The surface that this binder covered had two neighbouring parts: a helix bearing exposed isoleucines beside a cluster of charged side chains, and a set of loops presenting a tyrosine, a proline and a cysteine. It belonged to a response regulatory domain-containing protein from Bradyrhizobium, and the binder, a 66-residue minibinder, lay against it with two helices. All structures and outcomes here were computed, and nothing was measured in a laboratory.

The target sequence was: MTPALSNGTSWPAYVLIVEDDPIIAIDFEDRLLGFGVTGVRSVGSVTQALDAIAKRAPDFALLDVELIRETSFAVAERLLALKIPFVFVTGYGAEERIPPEFSGQPRLQKPCSSDALEAALKARPLD

The starting binder was: SAEERARRRRQSLMPQIRRFLERIYATQERLERGGLRSPADRELYAVLTEYAERLRAILAREEAQQ

A model of the two together, with the target as the first chain:
């Protein structure tokens, strides 16, 4: 057994994906499971995301900024209050307007490479 | 289970995945016709290539299990 040289290389056990496009969501799920994430849940709305967080807080989240007829900022606010790390997901070439209270949150462009997604997971703050 | 629900959802979405793949290929064809001159276009092309590979792998797994 090779001990981890950095605890920052462990994968989150449970990741929440907030994404309203089901094809993008299943692609994210498949990639995360392939990295070694053991629990993945995707939801398509703010209400569903808040319900999912209340039932089982995730260890990390992917938040698409633009959902159908709403943005994910209410979910981001909840995750910050719970100290759960997350990354915003933004469209290719799009200039997303993220409120200043979230300006310090990392961003991931979609479509993205597996390397970019892996890097976002590895860069998450731990405890 | 969440894994079983995700699997059933993927199986129900297979026609949509195939159509999404066709859109990826169409986009790549348009980028190729444009000559792939900008770094942004080359990056998008490469990311779409990986995206298509992953979606094809999903289809192959789910088709084998039908």
């Amino acid at each position: 057994m090779t001990p981890a040289l950095s605890n920052g290389t462990s994968w989150p056990a449970y990741v929440l994906i907030v994404e309203d496009d089901p094809i993008i969501a299943i692609d994210f799920e498949d990639r995360l499971l392939g990295f070694g994430v053991t629990g993945v849940r995707s939801v398509g709305s703010v209400t569903q995301a808040l319900d999912a967080i209340a039932k089982r807080a995730p260890d990390f989240a992917l938040l698409d900024v633009e959902l159908i007829r709403e943005t994910s900022f209410a979910v981001a606010e909840r995750l910050l209050a719970l100290k759960i790390p997350f990354v915003f997901v933004t469209g290719y070439g799009a200039e997303e307007r993220i409120p200043p209270e979230f300006s310090g949150q990392p961003r991931l462009q979609k479509p993205c490479s597996s390397d970019a997604l892996e890097a976002a997971l590895k860069a998450r703050p731990l405890d | 289970s969440a894994e079983e629900r995700a699997r059933r959802r993927r199986q129900s979405l297979m026609p949509q995945i195939r159509r999404f793949l066709e859109r990826i290929y169409a986009t790549q064809e348009r980028l190729e016709r444009g000559g792939l001159r900008s770094p942004a276009d080359r990056e998008l092309y490469a990311v779409l290539t990986e995206y298509a590979e992953r979606l094809r792998a999903i289809l192959a797994r789910e088709e084998a299990q039908q």

Each candidate carried one substitution and was compared with the incumbent, the best design up to that point.

The first, F20Y in the binder's first helix, was predicted to be harmless but no help, so the starting design stayed. Both rings rested against the target's Ile23, which suggested that the added hydroxyl mattered little.

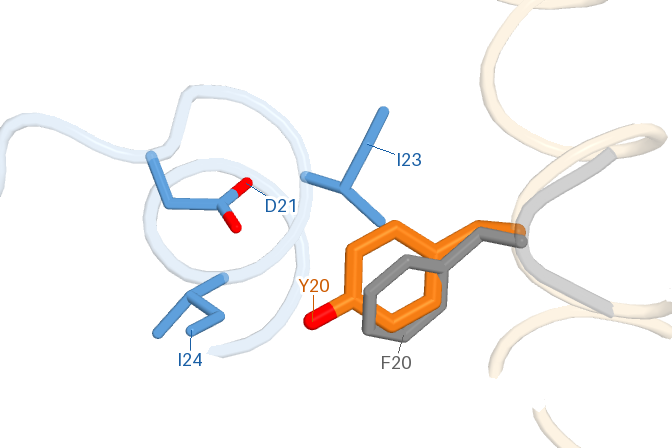
F20Y is shown with the old side chain in gray, the new one in orange, and the target's Asp21, Ile23 and Ile24 in blue. The close-ups each come from a single predicted structure, whose polar contacts are dashed; the text counts only contacts that most of the models share.

V47N, in the second helix, was predicted to stabilize the complex, and this candidate became the incumbent. Valine had lain against the target's Pro111 and Cys112. Asparagine kept both contacts and added a hydrogen bond to the backbone of Pro111, which a valine side chain cannot make. That bond plausibly explained the gain, although the binder's Leu13 and Ile17 also picked up the target's Ile23, and the binder's Leu48 reached the proline.

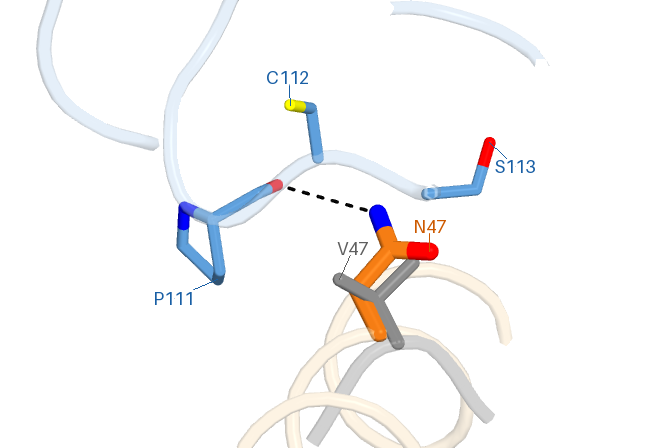
V47N is shown beside the target's Pro111, Cys112 and Ser113.

With L44V, a turn earlier in that helix, computed binding went down, and leucine was retained. Either side chain touched the target's Tyr92 and Pro111, but the shorter valine probably filled the space less well. The binder's Leu13 also lost contact with the target's Ile23.

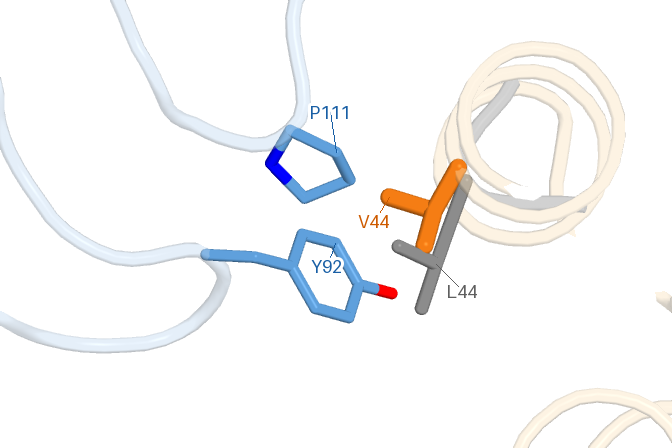
L44V is shown with the target's Tyr92 and Pro111.

R54M, further along the second helix, made the candidate far less likely to bind, by the model. Arginine had formed salt bridges with the target's Asp27 and Asp30 while lying against its Arg31, despite their like charges. With methionine, the binder could not be placed reliably, so there were no new contacts to read. Losing the partner for two carboxylates was a likely cause.

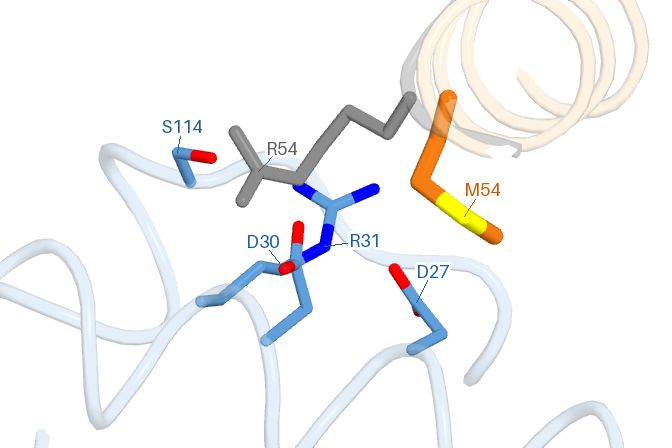
R54M is shown among the target's Asp27, Asp30, Arg31 and Ser114.

E50N, also in the second helix, was predicted to be very harmful. Glutamate had made a salt bridge with the target's Arg31, touched its Ser113, and hydrogen-bonded to both the backbone and side chain of its Ser114. Asparagine, shorter and neutral, held no consistent contact, apparently lacking the reach and charge for that site.

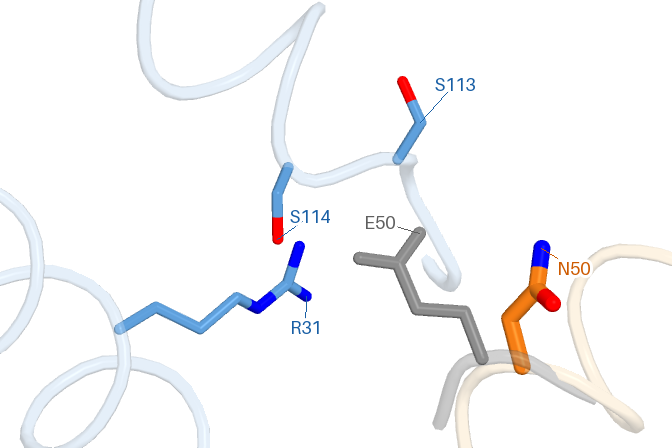
E50N is shown near the target's Arg31, Ser113 and Ser114.

The predicted effect of E50Q was negative too, though less severe, and glutamate stayed. Glutamine has about the same length, yet it only grazed the target's Ser113, with neither the salt bridge nor the hydrogen bonds. A new bridge from the binder's Arg10 to the target's Asp30 did not make up the difference. Together, the two amides suggested that both charge and length counted in this incumbent.

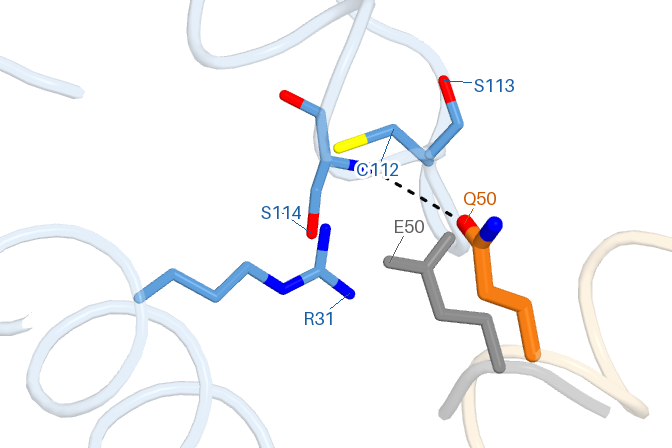
E50Q is shown with the target's Arg31, Cys112, Ser113 and Ser114.

L48V was predicted to destabilize the complex and was set aside. This second-helix position still touched the target's Pro111, but the binder's Glu50 lost its bridge to the target's Arg31, and the binder's Leu13 moved from Ile23 to Ile26 on the target. Valine is shorter and less suited to helices than leucine, so it may have shifted how the binder sat.

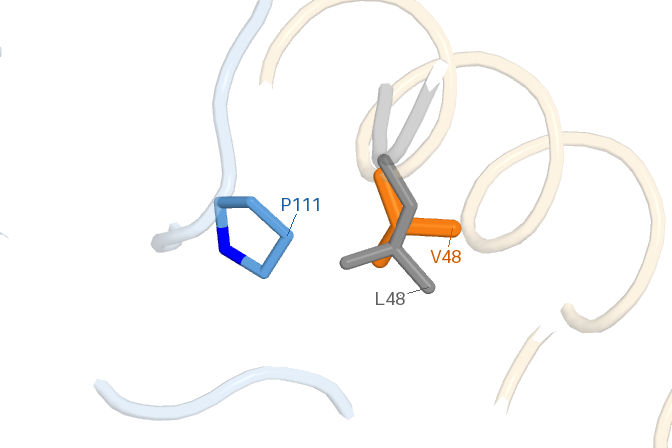
L48V is shown against the target's Pro111.

D41A, early in the second helix, left computed binding about level, and the incumbent stood. Aspartate had hydrogen-bonded to the target's Tyr92, whereas alanine made no lasting contact. The bond seemed dispensable, as can happen where water offers an equally good partner.

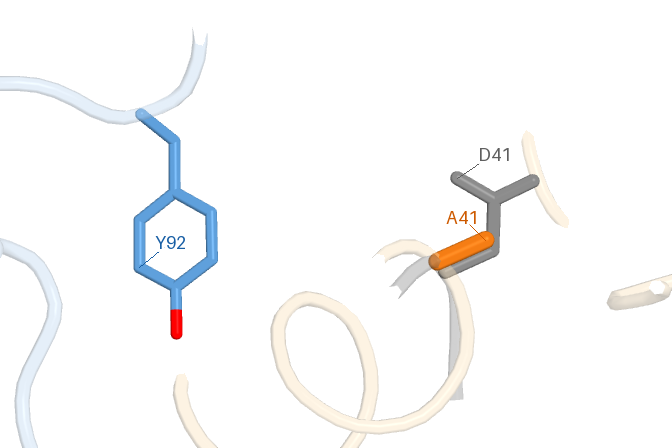
D41A is shown beside the target's Tyr92.

Computed binding fell steeply with N47K. Lysine still touched the target's Pro111, but gave up asparagine's backbone hydrogen bond and its contact with the target's Cys112. The bridge from the binder's Glu50 to the target's Arg31 went too. A long, charged side chain appeared to fit this loop poorly, and asparagine was kept.

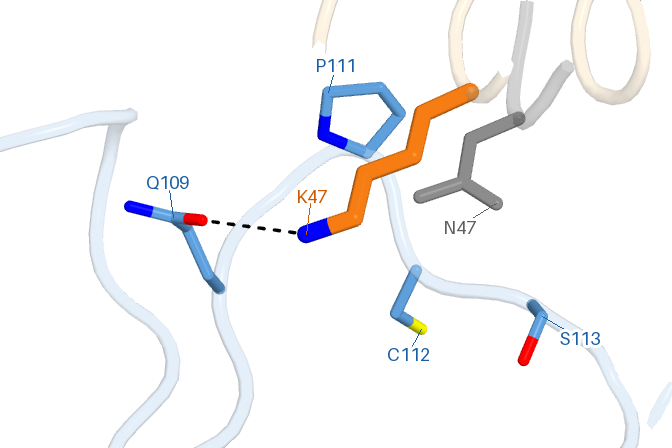
N47K is shown with the target's Gln109, Pro111, Cys112 and Ser113.

L55H, in the second helix, had a strongly negative predicted effect. Leucine had rested on the target's Ile23. Histidine kept that contact, hydrogen-bonded to the same residue's backbone and reached the target's Asp27, so the contacts did not explain the loss. One possibility was the cost of burying a polar ring against a hydrophobic patch.

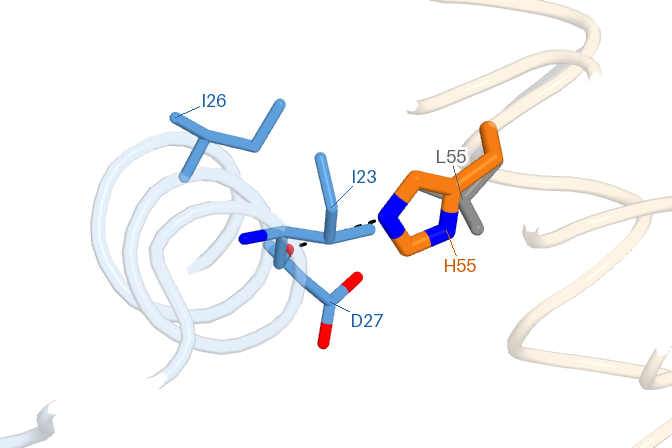
L55H is shown near the target's Ile23, Ile26 and Asp27.

R54K was predicted to destabilize the complex greatly. Arginine's bridges to the target's Asp27 and Asp30 gave way to a complex with no dependable arrangement. Since lysine fared as badly as methionine, positive charge alone seemed insufficient. The site probably favored arginine's broad, flat guanidinium group, which can donate hydrogen bonds in several directions.

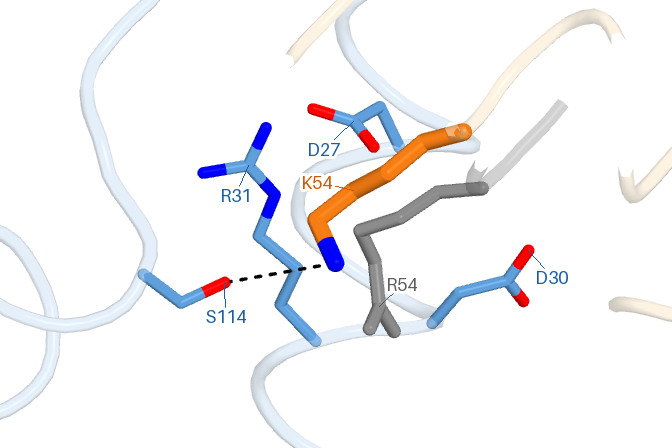
R54K is shown among the target's Asp27, Asp30, Arg31 and Ser114.

E62Y, near the end of the second helix, sent computed binding sharply up, and it joined V47N in the new incumbent. Glutamate had had no stable partner, and tyrosine only brushed the target's Ile26. Meanwhile, the binder's Arg10 lost that isoleucine, and the binder's Leu13 and Ile17 lost the target's Ile23. These contacts hardly accounted for so large a gain, though removing a negative charge near an acidic target helix may have helped.

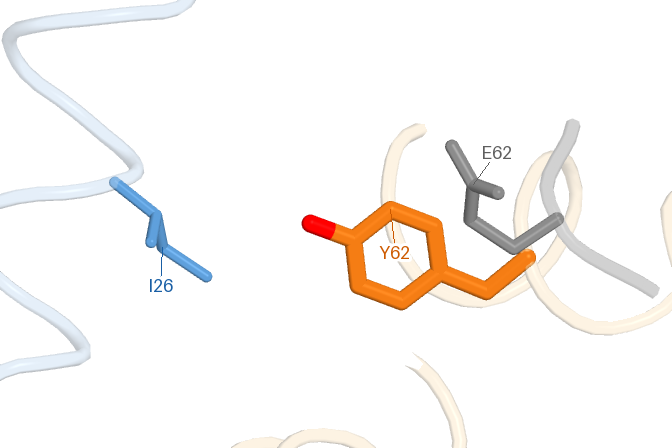
E62Y is shown beside the target's Ile26.

Y51E, in the middle of the second helix, was predicted to be helpful and was carried forward. Tyrosine had lain against the target's Asp27 and Pro111, whereas glutamate put a like charge near that aspartate, normally a penalty. The binder's Arg54 gained a salt bridge to the same aspartate, while the binder's Glu50 lost its bonds to the target's Arg31 and Ser114. This mixed exchange offered no clear explanation, but removing the bulky ring may have let its neighbours settle differently.

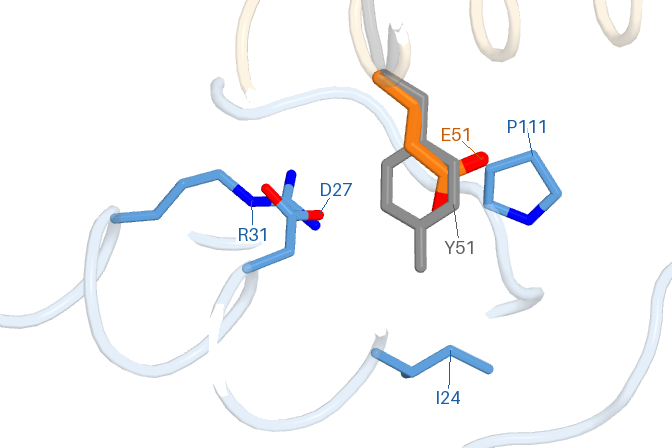
Y51E is shown with the target's Ile24, Asp27, Arg31 and Pro111.

With E51M, the candidate was about as likely to bind, by the model, so glutamate remained. Methionine rested on the target's Asp27 without repulsion. The binder's Glu50 recovered its bridge to the target's Arg31, while the binder's Arg54 lost its bridge to the aspartate. The trades may have cancelled, and the tie fitted the idea that shedding the ring had mattered more than adding a charge.

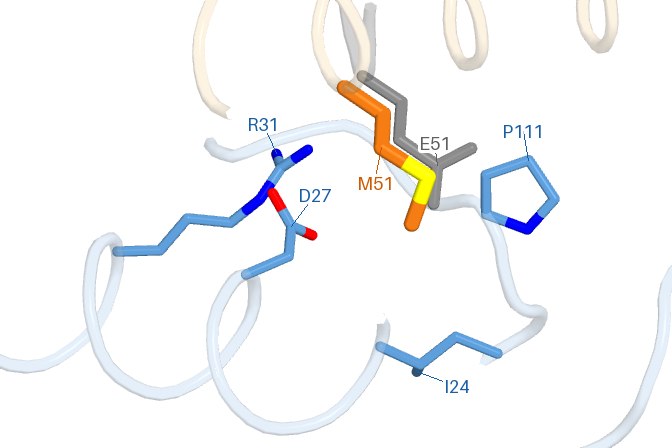
E51M is shown near the target's Ile24, Asp27, Arg31 and Pro111.

F20I, back in the first helix, was predicted to do severe harm and was dropped. In this incumbent, phenylalanine spanned the target's Ile23 and Ile24, but isoleucine reached only the former. The binder's Leu13 and Ile17 switched partners, and its Ala40 lost a backbone hydrogen bond to the target's Tyr92. Given the earlier tolerance of tyrosine, the position appeared to need a broad aromatic face.

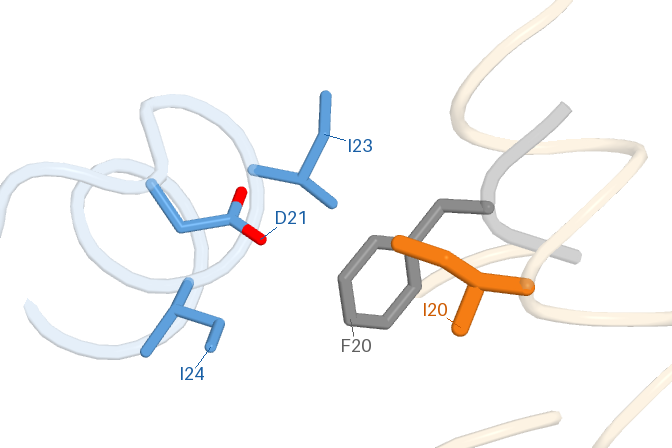
F20I is shown beside the target's Asp21, Ile23 and Ile24.

The predicted effect of A40E, at the start of the second helix, was neutral, and alanine stayed. Both residues hydrogen-bonded to the target's Tyr92 through their own backbone, which probably explained why the side chain made so little difference.

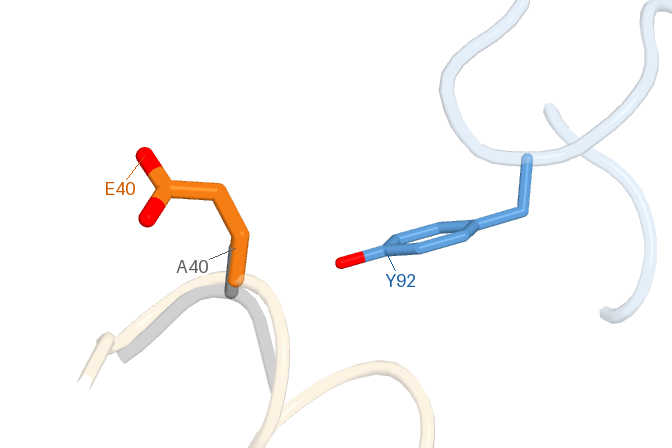
A40E is shown with the target's Tyr92.

N47Y left the candidate much less likely to bind, by the model, and the incumbent held. Asparagine had fitted against the target's Pro111 and Cys112 and bonded to the proline's backbone, but tyrosine yielded no trustworthy placement of the binder. As with lysine, the side chain may have been too large for this close approach.

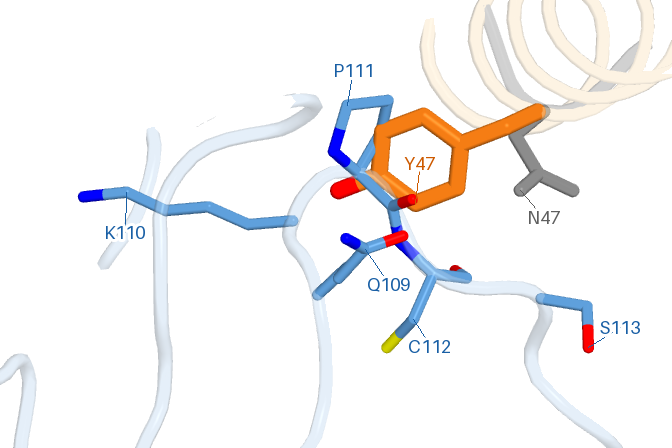
N47Y is laid onto the earlier design's pose, beside the target's Gln109, Lys110, Pro111, Cys112 and Ser113.

The best design overall carried V47N, Y51E and E62Y. Its interface was modelled with confidence, and its computed binding stood far above that of the start.

Its sequence was: SAEERARRRRQSLMPQIRRFLERIYATQERLERGGLRSPADRELYANLTEEAERLRAILARYEAQQ

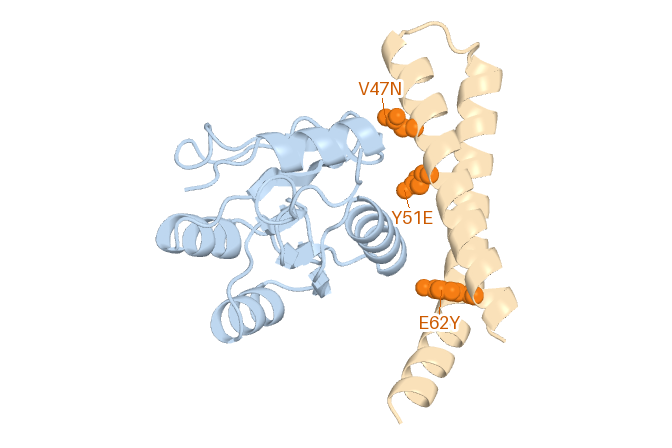
The whole final complex is shown with the target in pale blue, the binder in pale orange, and the side chains changed by V47N, Y51E and E62Y as orange spheres.

What, then, did this target want? Over its Ile23, Ile24 and Ile26, the predictions favored hydrophobic cover, with an aromatic ring at binder position 20 and leucine at 55, accompanied by the binder's Leu13 and Ile17. At the target's loops, they favored leucines at binder positions 44 and 48, and a compact asparagine at 47 that could bond to the backbone of the target's Pro111. At the target's Asp27 and Asp30, they favored arginine specifically at binder position 54. The binder's Arg23 and Arg61 added salt bridges to the target's Asp21 and Asp30 respectively, though neither arginine was varied.

The predictions also preferred tyrosine to glutamate at binder position 62, and flexible glutamate or methionine at 51. Glutamate at 50 outperformed both amides, although its contacts had faded in the best design, while positions 40 and 41 tolerated the substitutions tried. The changes to avoid in the binder, by the model, were shortening the leucines facing the loops, putting long or bulky residues at 47 or histidine at 55, losing the ring at 20, and treating lysine as interchangeable with arginine at 54.